Mutating an antibody against a PrcB C-terminal domain protein

The target, a PrcB C-terminal domain-containing protein from Paracoccaceae (possibly just one domain of it): MRHGPLILGCLLGLAGCSYEIPDFLGREGAGTGAYQLRPDPPPEPVAIPLRDAVVDQGLYGLILRVYGVAPTQGYYAGDLLAENGGEPDAAGVLAYQLVAVPPDVVEAVGPTRTREIEAALFIPALALKKVKTVRITGADQVRTLRLP

The starting binder, an antibody Fv: VH: DVQLQESGPSLVKPSQTLSLTCSVTGDSITSGYWSWIRKFPGNRLEYMGYVPYNGGAYYNPSLKSRISITRDTSKNQYYLDLNSVTTEDTATYYCANGFFSYWGQGTLVTVSA VL: DIVLTQSPATLSVTPGNSVSLSCRASQSVFIVVHWYQQKSHESPRLLIKAALLRESGIPSRFSGSGSGTDFTLSINSVETEDFGMYFCQQSFGSPKTFGGGTKLEIK

Here is the predicted structure of the unmutated complex.
Amino acid sequence: MRHGPLILGCLLGLAGCSYEIPDFLGREGAGTGAYQLRPDPPPEPVAIPLRDAVVDQGLYGLILRVYGVAPTQGYYAGDLLAENGGEPDAAGVLAYQLVAVPPDVVEAVGPTRTREIEAALFIPALALKKVKTVRITGADQVRTLRLP
Amino acid sequence: DVQLQESGPSLVKPSQTLSLTCSVTGDSITSGYWSWIRKFPGNRLEYMGYVPYNGGAYYNPSLKSRISITRDTSKNQYYLDLNSVTTEDTATYYCANGFFSYWGQGTLVTVSA
Amino acid sequence: DIVLTQSPATLSVTPGNSVSLSCRASQSVFIVVHWYQQKSHESPRLLIKAALLRESGIPSRFSGSGSGTDFTLSINSVETEDFGMYFCQQSFGSPKTFGGGTKLEIK
């Protein structure tokens, strides 16, 4: 199952209470004598340095939790992007990338705890039948997880 | 397998809007990210932007005042509109998924008076 | 924008020999570099992702290495079907950017 369509909710990241992305992101600041009252469009999500990834047994599947540390403060909306449409590849690899949205302006590096990114995903037991491994790609490393 | 195919005019006059369609089969555009990329004469590739599943869009800042990427989920299609084109917008335009693992065949668009 | 500089611009090789293609980033992109092949009249084809992971279906003669600012695509024992353009691309910084390409000529 893919990510839900709703962007309002947190994706369980510590920095990750979400911004709603308005449908008007394609509109450019017209500035015809009136102030723009909507936020600027957010930057594109980018890969985040990976610190840890774990799987936990859930009631009807697995919970994948992934932890990263962003390069600076201000990153938000941590997420796991599925490769291959969320299906395992021919080798049985189910692959995700850890991403988050960078800040609009350069932020301070800050202490590690101010830059933590977390994302989580539920993988139903049925979706695991052809899966041999789960691979998580961060900006700095790739982590391969055995299924419990 | 996921397949993407571009369609639209091959010739556009300066100052007009370039409009292209990407038709997607084998996956739903209601999930994932769906991108536009162009290749200029001389082999320079430029990422233009993408539309996520929710219908918003992210654009390369170099294009943000002229570009719009939209979708029609009932047709499983997404679209590129590039306003106010000049001859410098002459390029082969590709649609691709968010990881650039699937690409359309590309369509050459020439901007000429 | 993060600039990716590929070298050499053109590389001539006799089939059976091995080559290395270079991609240098203007700032660290960690390992978030991907490699694509584009043959004449074809769309780009993803070869290597995250600097070192070969995409499914890509021959084992292709391999990638590097991190930070310097990246290499290696092709061991070049085949005649390998000629064409090769591009690197980074997805660490926004916007995503491509290198200028290396043309691999079989000869």

Binder residues are marked HC for the heavy chain or LC for the light chain, and unmarked residues belong to the target. Numbering runs sequentially along each chain. Every structure and effect described here is computed, not measured.

The site is a set of strands and the loops around them. At the start, the HC lies against the proline-rich loop around E44 and reaches L81, E83 and Q97. The LC covers A47, P49 and the loop around A139, along with strand residues R135 and V142. Each round mutates the best design so far, called the reference.

Round 1. The mutations are HC Y53K, N54Y and Y58H, and the predicted consequence is roughly unchanged binding. In CDR-H2, HC Y58 lies along P42 through P45. The smaller histidine gives up P45 but hydrogen bonds to the backbone of P42. HC Y54 picks up C17, while HC position 53 has no lasting contact before or after. Gains and losses may cancel, and the reference stays.

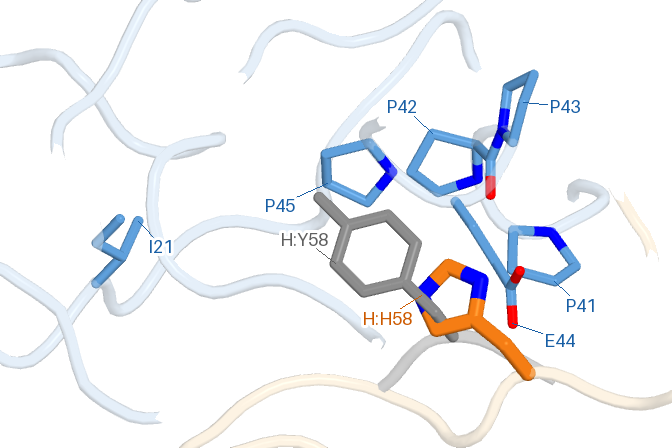
HC Y58H beside target residues P41 to P45, with the old side chain in gray, the new one in orange and the target in blue. In every panel, a dashed line is a polar contact in that particular model; some don't hold up in repeat predictions, and the text doesn't count them.

Round 2. The LC S56T variant has a predicted affinity similar to the reference's. This CDR-L2 serine only grazes A90, and threonine grazes D89 instead. The binder shifts and HC Y59 meets P41, but an extra methyl group at the rim seems to matter little. The mutation is not kept.

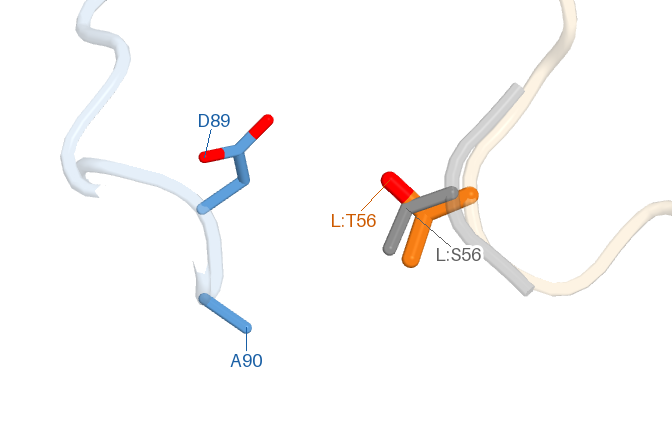
LC S56T with target residues D89 and A90.

Round 3. With HC G56Q, HC Y58F and LC V32W installed, the binder is predicted to be far inferior. No reliable arrangement of the complex emerges, so there are no new contacts to read. LC V32, in CDR-L1, sits against A47 and A139, where tryptophan may be too bulky. But HC Y58 also loses its hydroxyl and HC G56 its flexibility, so the cause is unresolved. All three are dropped.

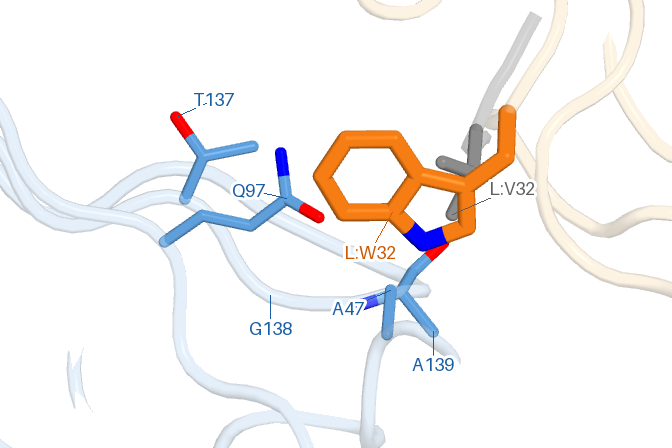
LC V32W with target residues A47, Q97, T137, G138 and A139.

Round 4. Together, HC A57Y, HC Y58L, LC F30N and LC F92S seem to hurt predicted binding badly. Again the model cannot place the binder with confidence. Three aromatic rings go at once: HC Y58 from the proline-rich loop, LC F30 from P49, A139 and D140, and LC F92 from A139. Losing so much nonpolar surface is a plausible cause, though no single mutation can be blamed. The reference is unchanged.

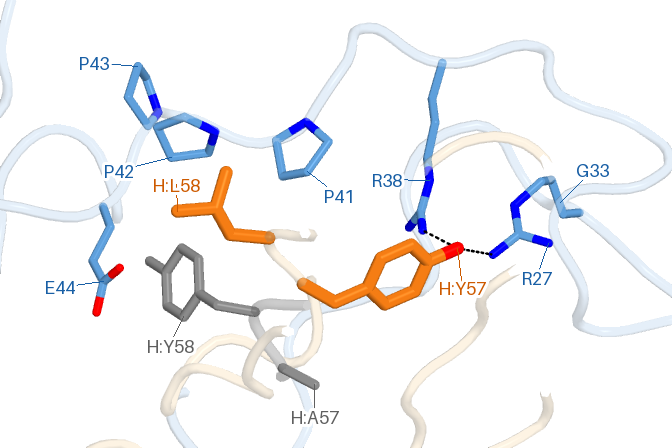
HC Y58L and A57Y with target residues R27, G33, R38 and P41 to E44.

Round 5. Swapped into the reference, LC K49N impairs predicted binding. This framework lysine forms a salt bridge with E83, although it also lies near the positive R135. The shorter, neutral asparagine hardly reaches either. In the shifted complex, LC E55 comes close to the like-charged E83, and HC Y58 slips off P42 and P45. The bridge appears to be worth more than any repulsion from R135 costs, and the lysine stays.

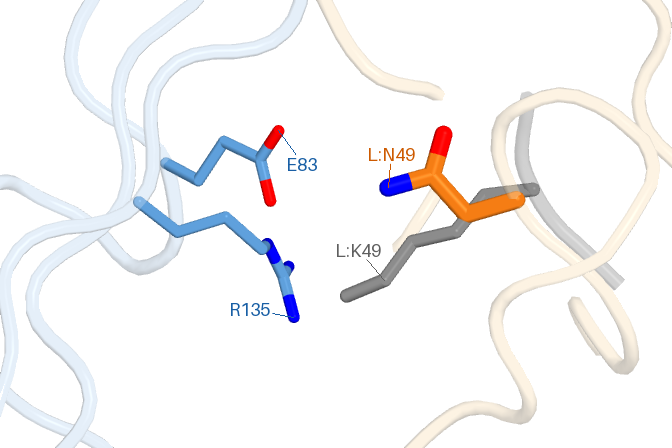
LC K49N with target residues E83 and R135.

Round 6. HC Y50K, HC S101F and LC F30M versus the reference: stronger predicted binding. HC Y50 rests against E44, and lysine keeps that contact while adding a salt bridge. In CDR-H3, phenylalanine at HC 101 reaches E83, where serine had no stable partner. LC M30 covers the same P49, A139 and D140 as the ring it replaces. Either new HC contact could explain the gain, but the three mutations are not tested apart. All enter the new reference.

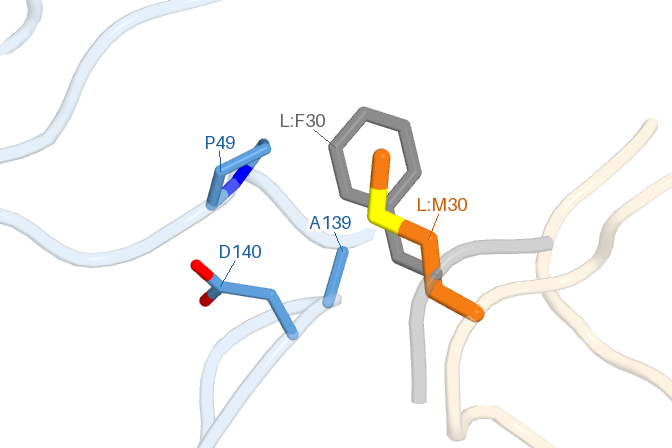
LC F30M with target residues P49, A139 and D140.

Round 7. For LC L52S, L53V, R54L and F92Y, the computed consequence is strengthened binding. LC V53 touches R135 and V142 just as leucine did, and LC Y92 still rests on A139. LC positions 52 and 54 make no persistent contact in either form. As the binder shifts, LC S56 settles against D89, and HC Y53 loses a hydrogen bond to D79 that it makes in the reference. These contacts do not clearly explain the improvement. All four mutations are carried forward.

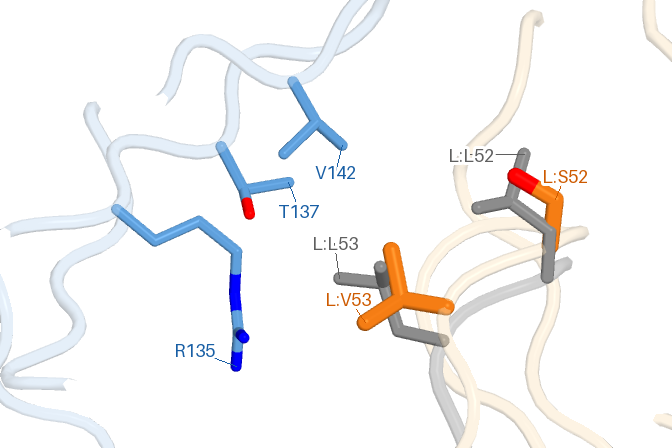
LC L53V and L52S with target residues R135, T137 and V142.

Round 8. The HC Y33R variant has lower predicted affinity than the reference. In CDR-H1, the tyrosine touches M1, P45 and L81, of which arginine retains only L81. The salt bridge from HC K50 to E44 also disappears. A broad ring probably suits these nonpolar neighbors better than a flexible, charged chain, so the tyrosine is retained.

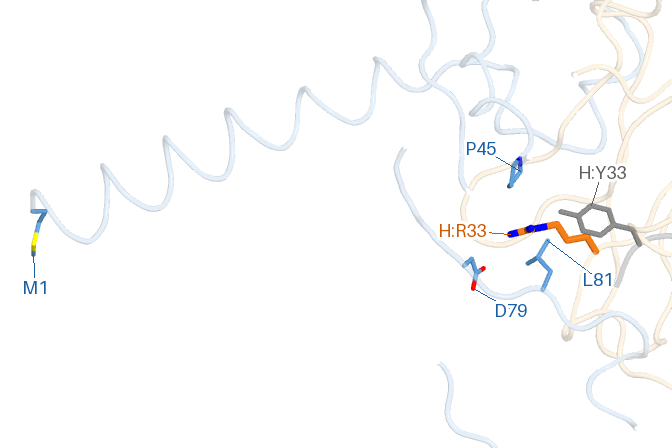
HC Y33R with target residues M1, P45, D79 and L81.

Round 9. With HC F99S installed, the binder is expected to be much poorer. This CDR-H3 phenylalanine spans L81, A82, E83 and Q97 in the middle of the site. Serine offers a hydrogen bond to Q97 but abandons the rest, and LC K96 no longer nestles against E44. One polar bond apparently cannot replace the surface a ring buries. The mutation is discarded.

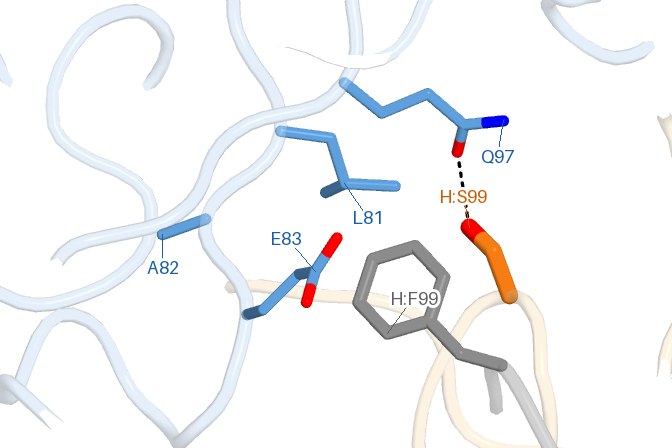
HC F99S with target residues L81, A82, E83 and Q97.

Round 10. The combination of HC G32I, HC Y33L and LC S94E appears to hurt predicted binding severely. HC G32 only brushes M1 and H3, while HC Y33 has the contacts seen in round 8. Neither replacement holds on to the target. In CDR-L3, LC E94 presses a negative charge against E44, which the serine merely skimmed. HC Y47 loses its hold on E44, and HC Y102 its hydrogen bond to N84. Both lost packing and repulsion are plausible causes, and none of the three mutations is kept.

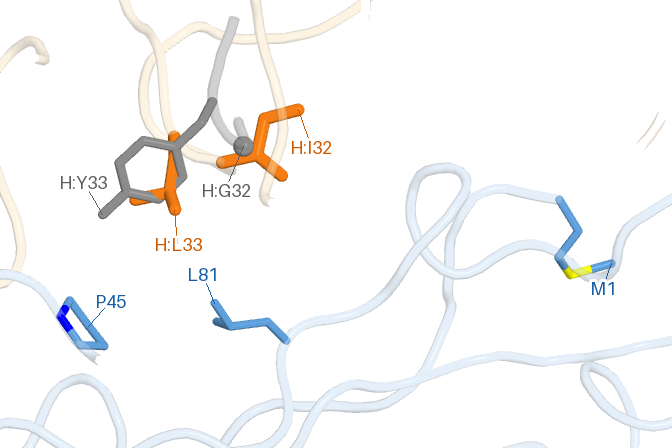
HC Y33L and G32I with target residues M1, P45 and L81.

Round 11. Introduced into the reference, LC V32M boosts predicted binding. Methionine keeps valine's contacts with A47 and A139 and extends to T137. With the accompanying shift, HC Y53 regains its hydrogen bond to D79, while LC K96 loses some packing against E44. A slender, flexible side chain seems to fill spare room here, which the rigid tryptophan of round 3 may have been unable to do. This becomes the reference.

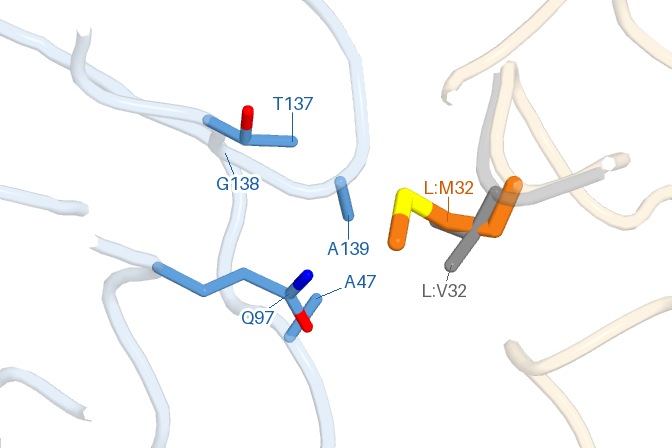
LC V32M with target residues A47, Q97, T137, G138 and A139.

Round 12. HC Y33Q, HC F99I, LC V53F and LC S56R against the reference: far weaker predicted binding. HC Q33 loses P45 and scarcely meets L81, and LC F53 keeps V142 but loses R135. HC I99 still reaches L81, E83 and Q97, and LC R56 gains a salt bridge with D89. Elsewhere, HC F100 displaces HC F101 as a partner for E83, and the bond from HC Y102 to N84 breaks. The new bridge does not rescue the set, which is dropped. Losing HC Y33 may contribute, as in round 8.

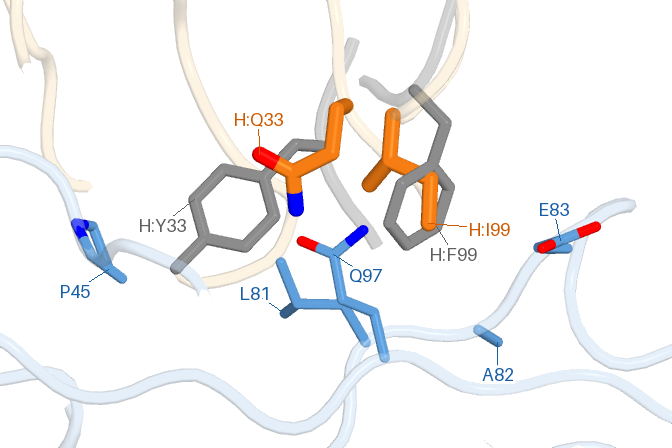
HC F99I and Y33Q with target residues P45, L81, A82, E83 and Q97.

Round 13. The HC S31R variant comes out with lower computed affinity. In the reference this CDR-H1 serine has no consistent partner, and arginine only skims G85 and E87, forming no salt bridge. Meanwhile HC Y33 leaves P45, HC Y53 loses D79, and HC F100 again takes over from HC F101 at E83. The cost probably comes from unsettling these other contacts. The serine stays.

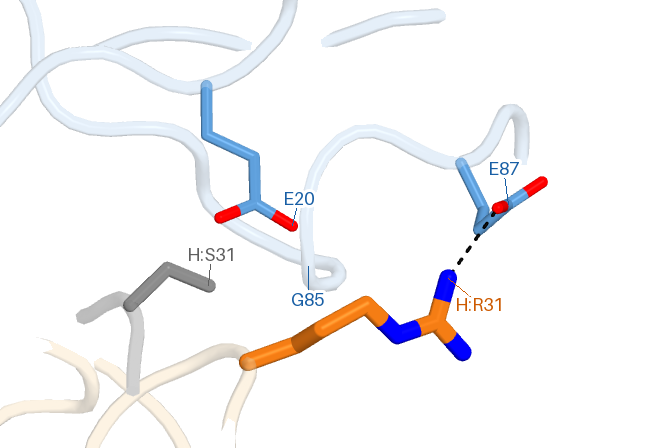
HC S31R with target residues E20, G85 and E87.

Round 14. With LC M30R installed, the binder is predicted to be far worse. Methionine covers P49, A139 and D140, whereas arginine keeps only A139 and makes no salt bridge with the acidic D140. Since phenylalanine and methionine both cover this patch, it seems to prefer a sizable nonpolar side chain. That also fits round 4, which put asparagine here. The mutation is not kept.

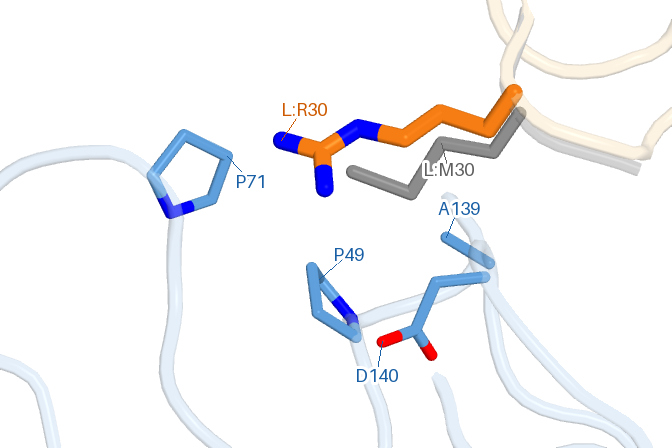
LC M30R with target residues P49, P71, A139 and D140, with the old binder overlaid on the new pose.

The best design is the reference from round 11. It carries HC Y50K and S101F, plus LC F30M, V32M, L52S, L53V, R54L and F92Y. It is predicted to bind far better than the start, and its interface is modelled with confidence.

Its sequence: VH: DVQLQESGPSLVKPSQTLSLTCSVTGDSITSGYWSWIRKFPGNRLEYMGKVPYNGGAYYNPSLKSRISITRDTSKNQYYLDLNSVTTEDTATYYCANGFFFYWGQGTLVTVSA VL: DIVLTQSPATLSVTPGNSVSLSCRASQSVMIMVHWYQQKSHESPRLLIKAASVLESGIPSRFSGSGSGTDFTLSINSVETEDFGMYFCQQSYGSPKTFGGGTKLEIK

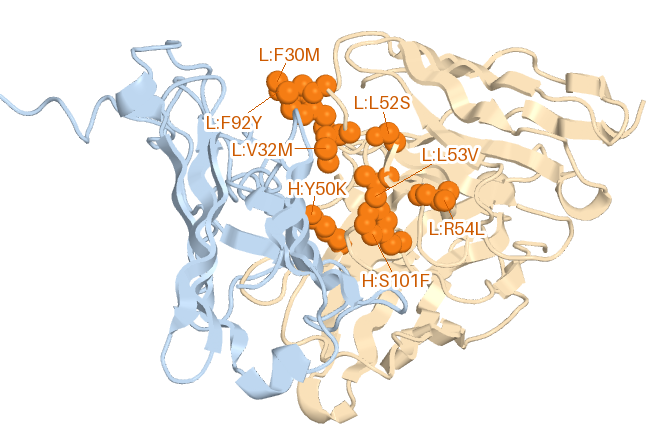
The whole final complex, with the target in pale blue, the binder in pale orange and side chains that differ from the start as orange spheres.

What does this target want? The predictions favor nonpolar cover over its hydrophobic patches. That means aromatic rings at HC 33, against P45 and L81, and at HC 99, against L81, E83 and Q97. It also means methionine or phenylalanine at LC 30 and methionine at LC 32, both beside A139, where LC I31 makes a backbone hydrogen bond.

They also favor lysines that pair with the target's glutamates: LC K49 with E83, and HC K50 and LC K96 with E44. Of these, only LC K49 is tested alone. HC F101, LC V53 and LC Y92 add packing, though their support comes from grouped mutations. Hydrogen bonds from HC Y53 to D79 and HC Y102 to N84, and a salt bridge from HC K64 to D40, round out the modelled interface.

The predictions argue against arginine at HC 31, HC 33 or LC 30, even with acidic residues nearby, and against serine at HC 99 or asparagine at LC 49. On weaker evidence, they also discourage an acid facing E44, a bulky ring at LC 32 and the removal of several interface aromatics at once.